Tracing mutations in a minibinder against a PPC domain-containing protein

The target is a PPC domain-containing protein from Spirochaetota.

Target sequence: MSSTSRRRLNESSRRRSASNCSGSKRSRDHRKRVMGQTDMELFSGGTIKDIHIIQLARHELLLESIVSAIGDLKLSHAVVLGAVGSLRKLVYHQPVEEVGSVVREADCTIDEPMEILSLSGTVMNSVPHFHIVVSGANRLYGGHVKMGTEVLSIAEITVASLENLPLERRMGPYNQRKLFPYTSMA

Starting binder sequence: MDIDFDDDDDATNEFLRRLERKMDEALERGDREEFRRLARIQYALAYGDPDKRDAIMRELESAA

Folding the sequences together gives this model.
């Protein structure tokens, strides 16, 4: 058997998944509750190096183009300062339900003219992790923006590259995508 | 590239680090098409549906 289906092995009983009430995304570290401690982690450091403006034309794909720019600029770490512009298609996901310790996400696609109201997030290990808010005809949409999101007329994304930020984003417990420190000279 | 997701997150993270090293190597030699290909796979593994990781890995291996 070349691959293992983890879902089949772990589906023995889901009726009481809510009974595991603490730390839906993280390992349960009970020691952090002593003395009023929390599970908060603070990472400090980093220096803004350069400001980059990525201008996208009609029909260009938002995240795919940003990934290409990341390669051209050899960006390892960055932060989004903002974005303006318009989209014809938004592909995103957002949390919709908590079942036990698992947060379920729903994928959504919106096909209509939309205005970009905000773009926020980081680039860690050359991977963009962005959240977006857009204004459609009658409502706002927003969430974790995904591949397939397409520019209507023009978009302008401003990012700041970060130097001396020894962080990596990796899988943590419960499929969390966490930041971890590491030693880096870059 | 076969990662056993049943054991722990360390195996997945080691695969991502190897993928990132290959992406760095592609940039070093100027292979922008390979960089983009690997970056799409990296994004899918990092932020895609966790239930589909094995399928993504199989697709990567069969494309080689």
């Amino acid at each position: 058997m070349s691959s293992t289906s983890r879902r089949r092995l772990n589906e023995s009983s889901r009726r009481r998944s809510a009974s595991n009430c603490s730390g839906s995304k993280r390992s349960r570290d009970h020691r952090k509750r002593v003395m009023g401690q929390t599970d908060m982690e603070l990472f400090s450091g980093g220096t803004i190096k350069d400001i980059h403006i990525i201008q996208l034309a009609r029909h260009e794909l938002l995240l795919e183009s940003i990934v290409s720019a990341i390669g051209d600029l050899k960006l390892s770490h960055a932060v989004v300062l903002g974005a303006v512009g318009s989209l014809r298609k938004l592909v995103y996901h957002q949390p919709v339900e908590e079942v036990g310790s698992v947060v379920r996400e729903a994928d959504c696609t919106i096909d209509e003219p939309m205005e970009i109201l905000s773009l926020s997030g980081t680039v860690m290990n050359s991977v963009p992790h962005f959240h977006i808010v857009v204004s459609g005809a009658n409502r706002l949409y927003g969430g974790h923006v995904k591949m397939g999101t397409e520019v209507l007329s023009i978009a302008e994304i401003t990012v700041a590259s970060l130097e001396n930020l020894p962080l990596e984003r990796r899988m943590g417990p419960y499929n969390q995508r966490k930041l971890f420190p590491y030693t880096s000279m870059a | 590239m076969d990662i056993d997701f049943d054991d722990d997150d360390d195996a997945t993270n080691e695969f991502l680090r190897r993928l990132e090293r290959k992406m760095d190597e592609a940039l070093e030699r100027g292979d922008r098409e390979e960089f983009r290909r690997l970056a799409r796979i990296q994004y899918a593994l990092a932020y895609g549906d966790p239930d589909k990781r094995d399928a993504i890995m199989r697709e990567l291996e069969s494309a080689a």

Every structure here was computed, and every statement about binding is a prediction drawn from a modeled interface, not a measurement.

The first trial paired Glu20Asp in the binder's first helix with Tyr47Val in its second. The predicted direction for binding was downward. One mutation shortened an acidic side chain, and the other replaced an aromatic ring with a small branched group. Neither the starting design nor the variant could be placed reliably on the target, so contacts could not explain the decline or assign it to either mutation. The starting design remained the baseline.

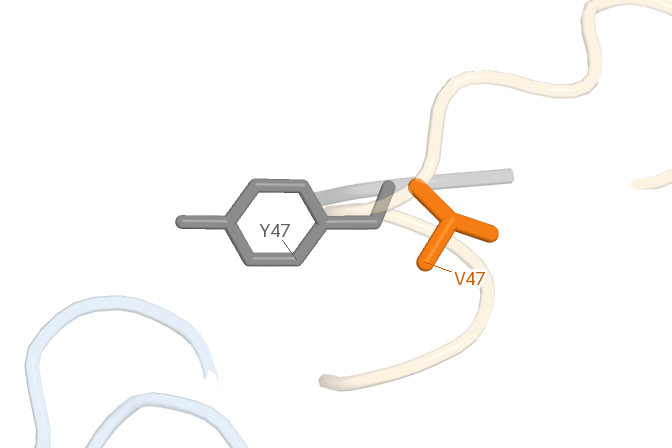
Tyr47Val, with the old binder overlaid on the new pose, the old side chain in gray and the new in orange; target residues, blue in these close-ups, are too distant to be drawn here. In every panel, a dashed line is a polar contact in that particular model; some don't hold up in repeat predictions, and the text doesn't count them.

In the Tyr47Phe variant, predicted recognition of the target was about the same. This mutation kept the ring in the second helix and removed only its hydroxyl. The binder's placement stayed uncertain, so the tie said little about what the position needed, and the mutation was not kept.

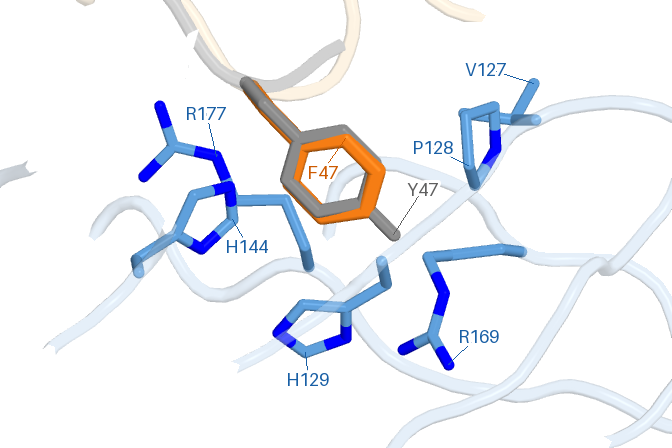
Tyr47Phe, shown with target residues Val127, Pro128, His129, His144, Arg169 and Arg177.

Tyr43Asn in the second helix came next, together with Pro50Lys in the third, and the pair was predicted to impair binding. A large aromatic residue became small and polar, while a rigid proline became a flexible, charged lysine. With no dependable pose before or after, the cause remained open. Both were discarded.

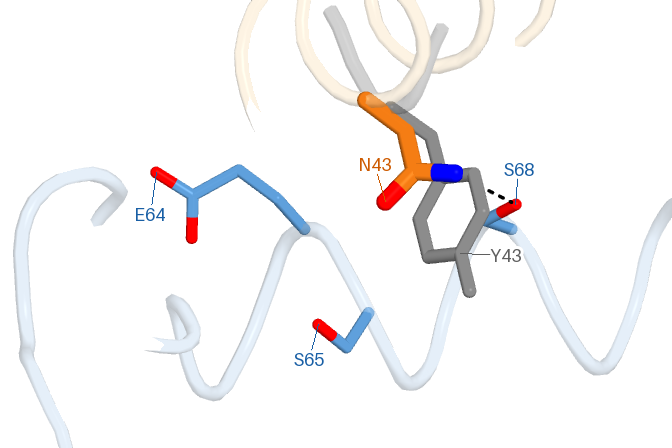
Tyr43Asn, with the old binder overlaid on the new pose, shown with target residues Glu64, Ser65 and Ser68.

Applied to the starting binder, Glu20Val was predicted to be detrimental to binding. Valine removed a negative charge from the first helix and generally suits helices less well than glutamate. Either could have mattered, but the models again offered no trustworthy contacts. Glu20 stayed.

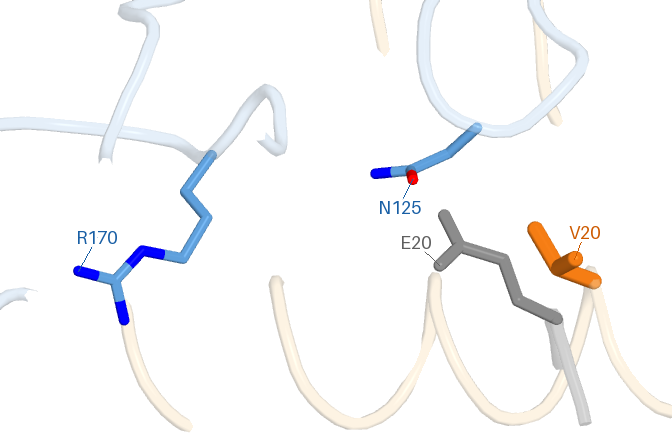
Glu20Val, shown with target residues Asn125 and Arg170.

For Phe35Leu, in the second helix, the modeled effect on binding was essentially none. The side chain lost its ring but stayed hydrophobic, and the binder still had no well-defined place on the target. The baseline was unchanged.

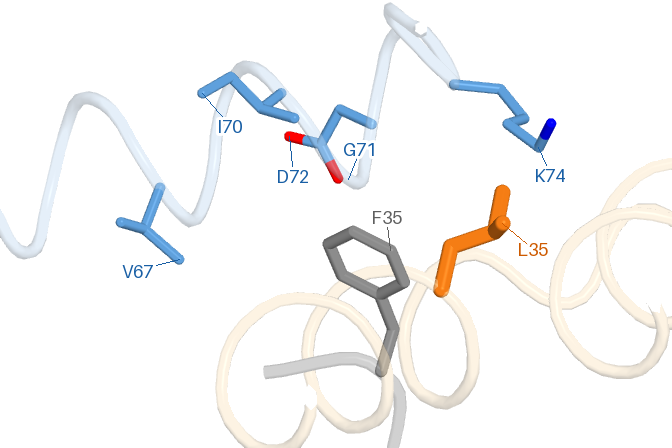
Phe35Leu, shown with target residues Val67, Ile70, Gly71, Asp72 and Lys74.

In the Leu27Arg variant, predicted recognition of the target was better. A credible pose now emerged, in which the new arginine in the first helix lay against the target's Gly71 and Lys74 and formed a backbone hydrogen bond with Lys74. Arginine combines a long stem that can pack with a polar tip that tolerates water, which may have suited this spot, where a target helix gives way to a loop. This variant became the baseline.

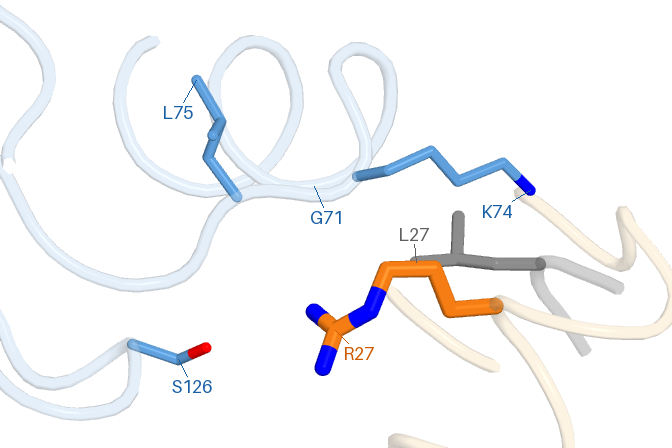
Leu27Arg, shown with target residues Gly71, Lys74, Leu75 and Ser126.

Glu20Asp was then combined with Arg53Phe in the third helix, and the pair was predicted to impair binding severely. In the baseline, the binder's Glu20 formed a salt bridge with the target's Arg170 and a hydrogen bond with Asn125, despite lying near the like-charged Glu168. The binder's Arg53 rested on the target's Met171, close to the positive Arg177. The variant lost its reliable pose. Aspartate may have been too short to reach the partners of Glu20, or phenylalanine a poor substitute for arginine, but the trial could not separate these possibilities. Neither mutation was kept.

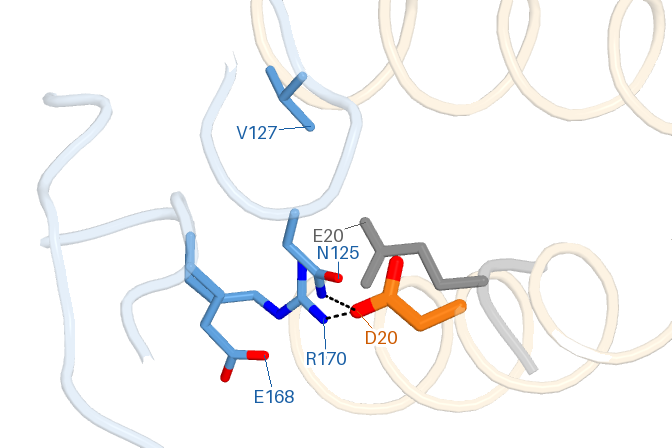
Glu20Asp, shown with target residues Asn125, Val127, Glu168 and Arg170.

Applied together, Met23Lys in the first helix and Arg53Leu in the third were predicted to be strongly detrimental to binding. The binder's Met23 had only grazed the target's Ser126, while Arg53 had leaned on Met171, and the variant could no longer be placed with confidence. A charge at position 23 might have disturbed the binder's own packing, but the simultaneous loss of the arginine prevented blaming either change alone. The baseline stood.

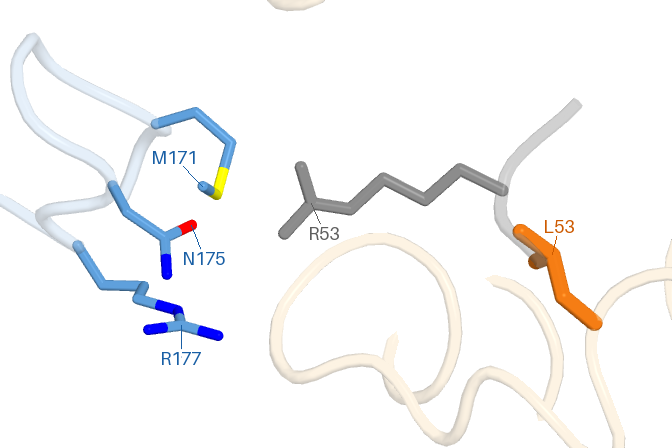
Arg53Leu, with the variant overlaid on the earlier design's pose, shown with target residues Met171, Asn175 and Arg177.

For Ala39Glu, the predicted direction was sharply downward. This small residue in the second helix had lightly touched the target's Val67 and Met147, and with glutamate there the pose became unreliable. A larger, charged side chain probably fitted badly beside these hydrophobic neighbors, since burying a carboxylate without a partner is costly. Ala39 was retained.

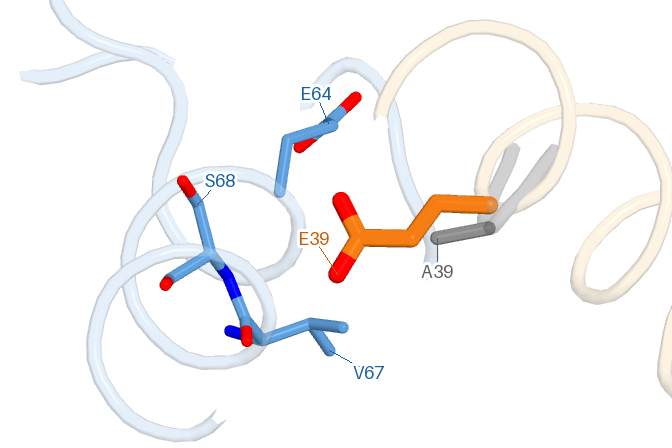
Ala39Glu, with the variant overlaid on the earlier design's pose, shown with target residues Glu64, Val67 and Ser68.

When Tyr47Phe was made again, now alongside Arg27, predicted recognition of the target was better. The tyrosine had packed against the target's Val127, His129, His144, Arg169 and Arg177, with hydrogen bonds to His129 and Arg169 and a backbone hydrogen bond with Lys146. Phenylalanine kept the packing and gave up those bonds. The pose shifted, and the binder's Arg17 lost both its salt bridge with the target's Glu168 and its packing on Arg170.

These losses did not explain the gain, but they suggested that the site valued the ring more than the hydroxyl. The earlier tie for this mutation had come in a binder without a settled pose, where such a preference may have had no chance to show. Phe47 joined the baseline.

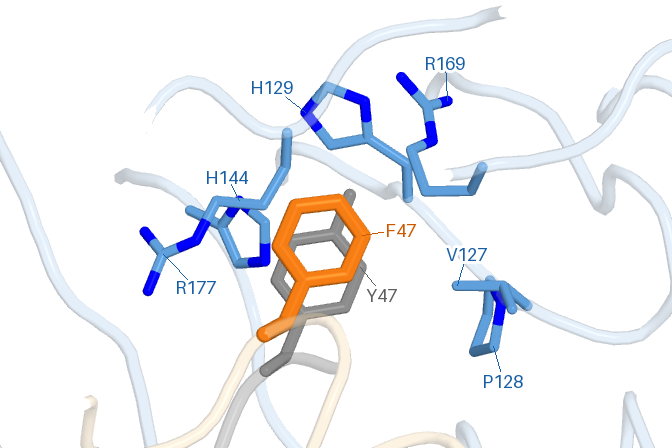
Tyr47Phe in the binder carrying Arg27, shown with target residues Val127, Pro128, His129, His144, Arg169 and Arg177.

Arg53Leu, this time on its own, was predicted to impair binding severely. The binder's Arg53 had packed on the target's Met171, whereas leucine made no lasting contact. As the pose moved, the binder's Glu20 lost its hydrogen bond to the target's Asn125, and Glu28 lost its backbone hydrogen bond with Lys74. Arg17 regained its contacts with the target's Glu168 and Arg170, and Glu20 moved away from the like charge of Glu168, but this did not compensate. Arginine's reach and polar tip seemed to be worth its unfavorable closeness to the target's Arg177, a reading consistent with both earlier variants that put a hydrophobic residue here. Arg53 stayed.

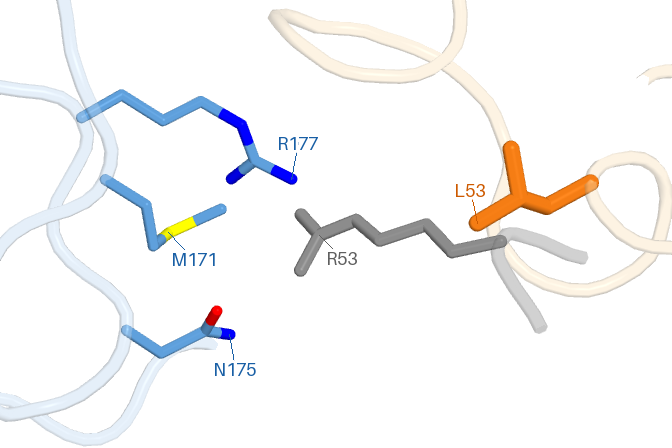
Arg53Leu, shown with target residues Met171, Asn175 and Arg177.

Applied to this baseline, Asp6Glu was predicted to be neutral for binding. Neither acid held a consistent contact with the target from this position early in the first helix. The pose shifted and the binder's Arg40 came to rest on the target's Met147, without a clear benefit. The mutation was not carried forward.

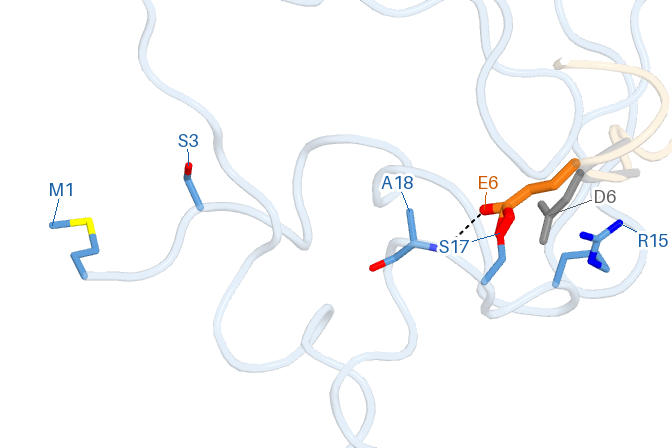
Asp6Glu, shown with target residues Met1, Ser3, Arg15, Ser17 and Ala18.

For Asp9Ala in the first helix together with Ala46Ile in the second, the predicted direction was upward. Alanine kept position 9 against the target's Met171 while removing a charge from beside that hydrophobic residue. Isoleucine kept the packing of Ala46 on the target's Val127 and its backbone hydrogen bond with Arg177, and extended the packing to Arg169 and Arg177, plausibly filling spare room.

The pose also adjusted. The binder's Phe47 gained a backbone hydrogen bond with the target's Lys146, and Asp49 approached the target's like-charged Asp107. Packing was lost between the binder's Gln42 and the target's Ser126, and between Arg53 and Met171. Neither mutation could claim the improvement alone, and both entered the baseline.

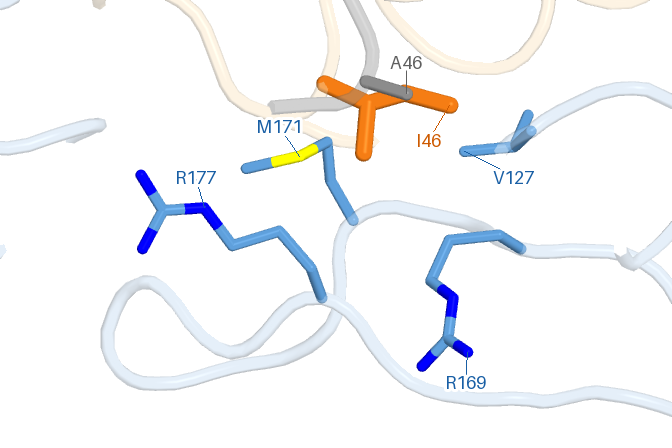
Ala46Ile, shown with target residues Val127, Arg169, Met171 and Arg177.

In the Leu45Phe variant, predicted recognition of the target was intact but no better. Like the leucine before it, the ring in the second helix only brushed the target's Met171, so the extra bulk apparently found little to pack against. A shift in pose separated the binder's Asp49 from the target's Asp107, to no evident advantage. Leu45 remained.

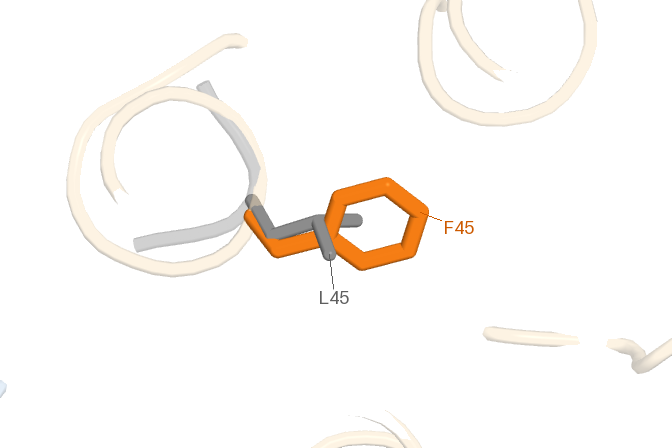
Leu45Phe, with no target residue near enough to be drawn.

Asp4Glu, in the loop before the first helix, was predicted to improve binding. Neither side chain made a persistent contact with the target, so the effect was presumably indirect. In the shifted pose, the binder's Arg53 returned to the target's Met171 and formed a hydrogen bond with Asn175, though it again neared Arg177. The binder's Asp49 also moved away from the target's Asp107. The contacts did not reveal how a slightly longer acid caused this rearrangement. Glu4 was added to the baseline.

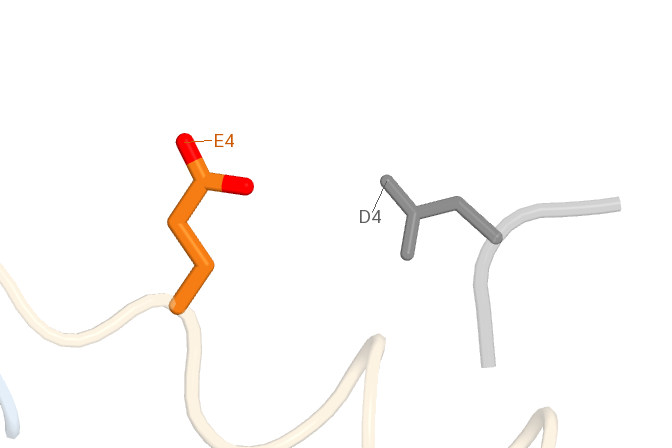
Asp4Glu, with the old binder overlaid on the new pose and no target residue near enough to be drawn.

Applied to that design, Arg40Phe was predicted to be detrimental to binding. The arginine in the second helix had packed on the target's Met147, and the ring reached Glu64 and Val67 as well. However, the pose moved, and the binder's Arg27 and Glu28 both lost their backbone hydrogen bonds with the target's Lys74. The binder's Phe35 traded the target's Val67 for Ile70, while Gly48 gained a backbone hydrogen bond with Arg177. The broader local packing seemed to come at the expense of the hold around Lys74, and the mutation was dropped.

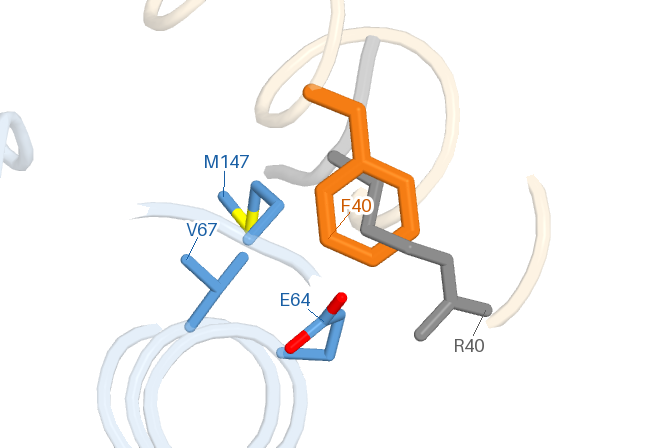
Arg40Phe, shown with target residues Glu64, Val67 and Met147.

The best design overall carried Asp4Glu, Asp9Ala, Leu27Arg, Ala46Ile and Tyr47Phe. It was predicted to bind far better than the starting design, and its interface was modeled with confidence.

Final binder sequence: MDIEFDDDADATNEFLRRLERKMDEARERGDREEFRRLARIQYALIFGDPDKRDAIMRELESAA

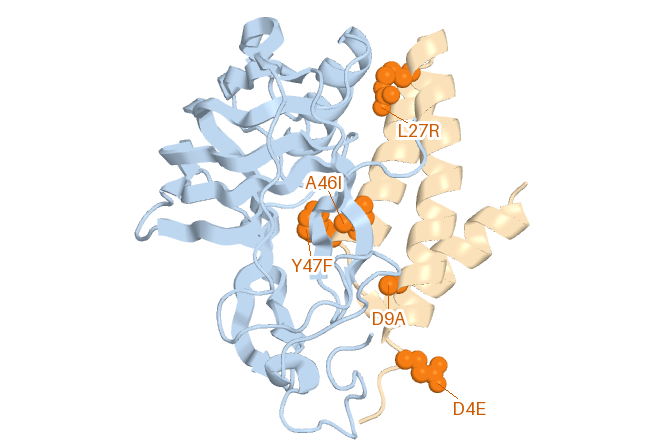
The whole final complex, with the target in pale blue, the binder in pale orange and the side chains that differ from the start as orange spheres.

For this target, the predictions favor a hydrophobic center on the binder's second helix. Position 47 does best with a plain aromatic ring against the target's Val127, His129, His144, Arg169 and Arg177, with the adjacent Ile46 sharing much of that surface. The binder's Tyr43 packs on the target's Leu63, Pro128, Lys146 and Met147, and hydrogen bonds to His144 and the backbone of Val145. Along the first helix, the uncharged Ala9, Thr12 and Asn13 cover the target's Met171. Of these positions, only 47 was changed in isolation.

Around that center, the models favor long polar side chains: Arg27 by the target's Gly71, Lys74 and Ser126, Glu20 reaching Asn125 and Arg170, and Arg53 against Met171 and Asn175. The binder's Arg32 adds a salt bridge with the target's Asp72, though it was never varied, and glutamate is preferred to aspartate at position 4 without a steady contact of its own. The predictions argue against a bulky acid in place of the small Ala39, against valine at position 20, and against exchanging Arg40 or Arg53 for a hydrophobic residue, even when the exchange adds local packing or removes a like-charge pairing.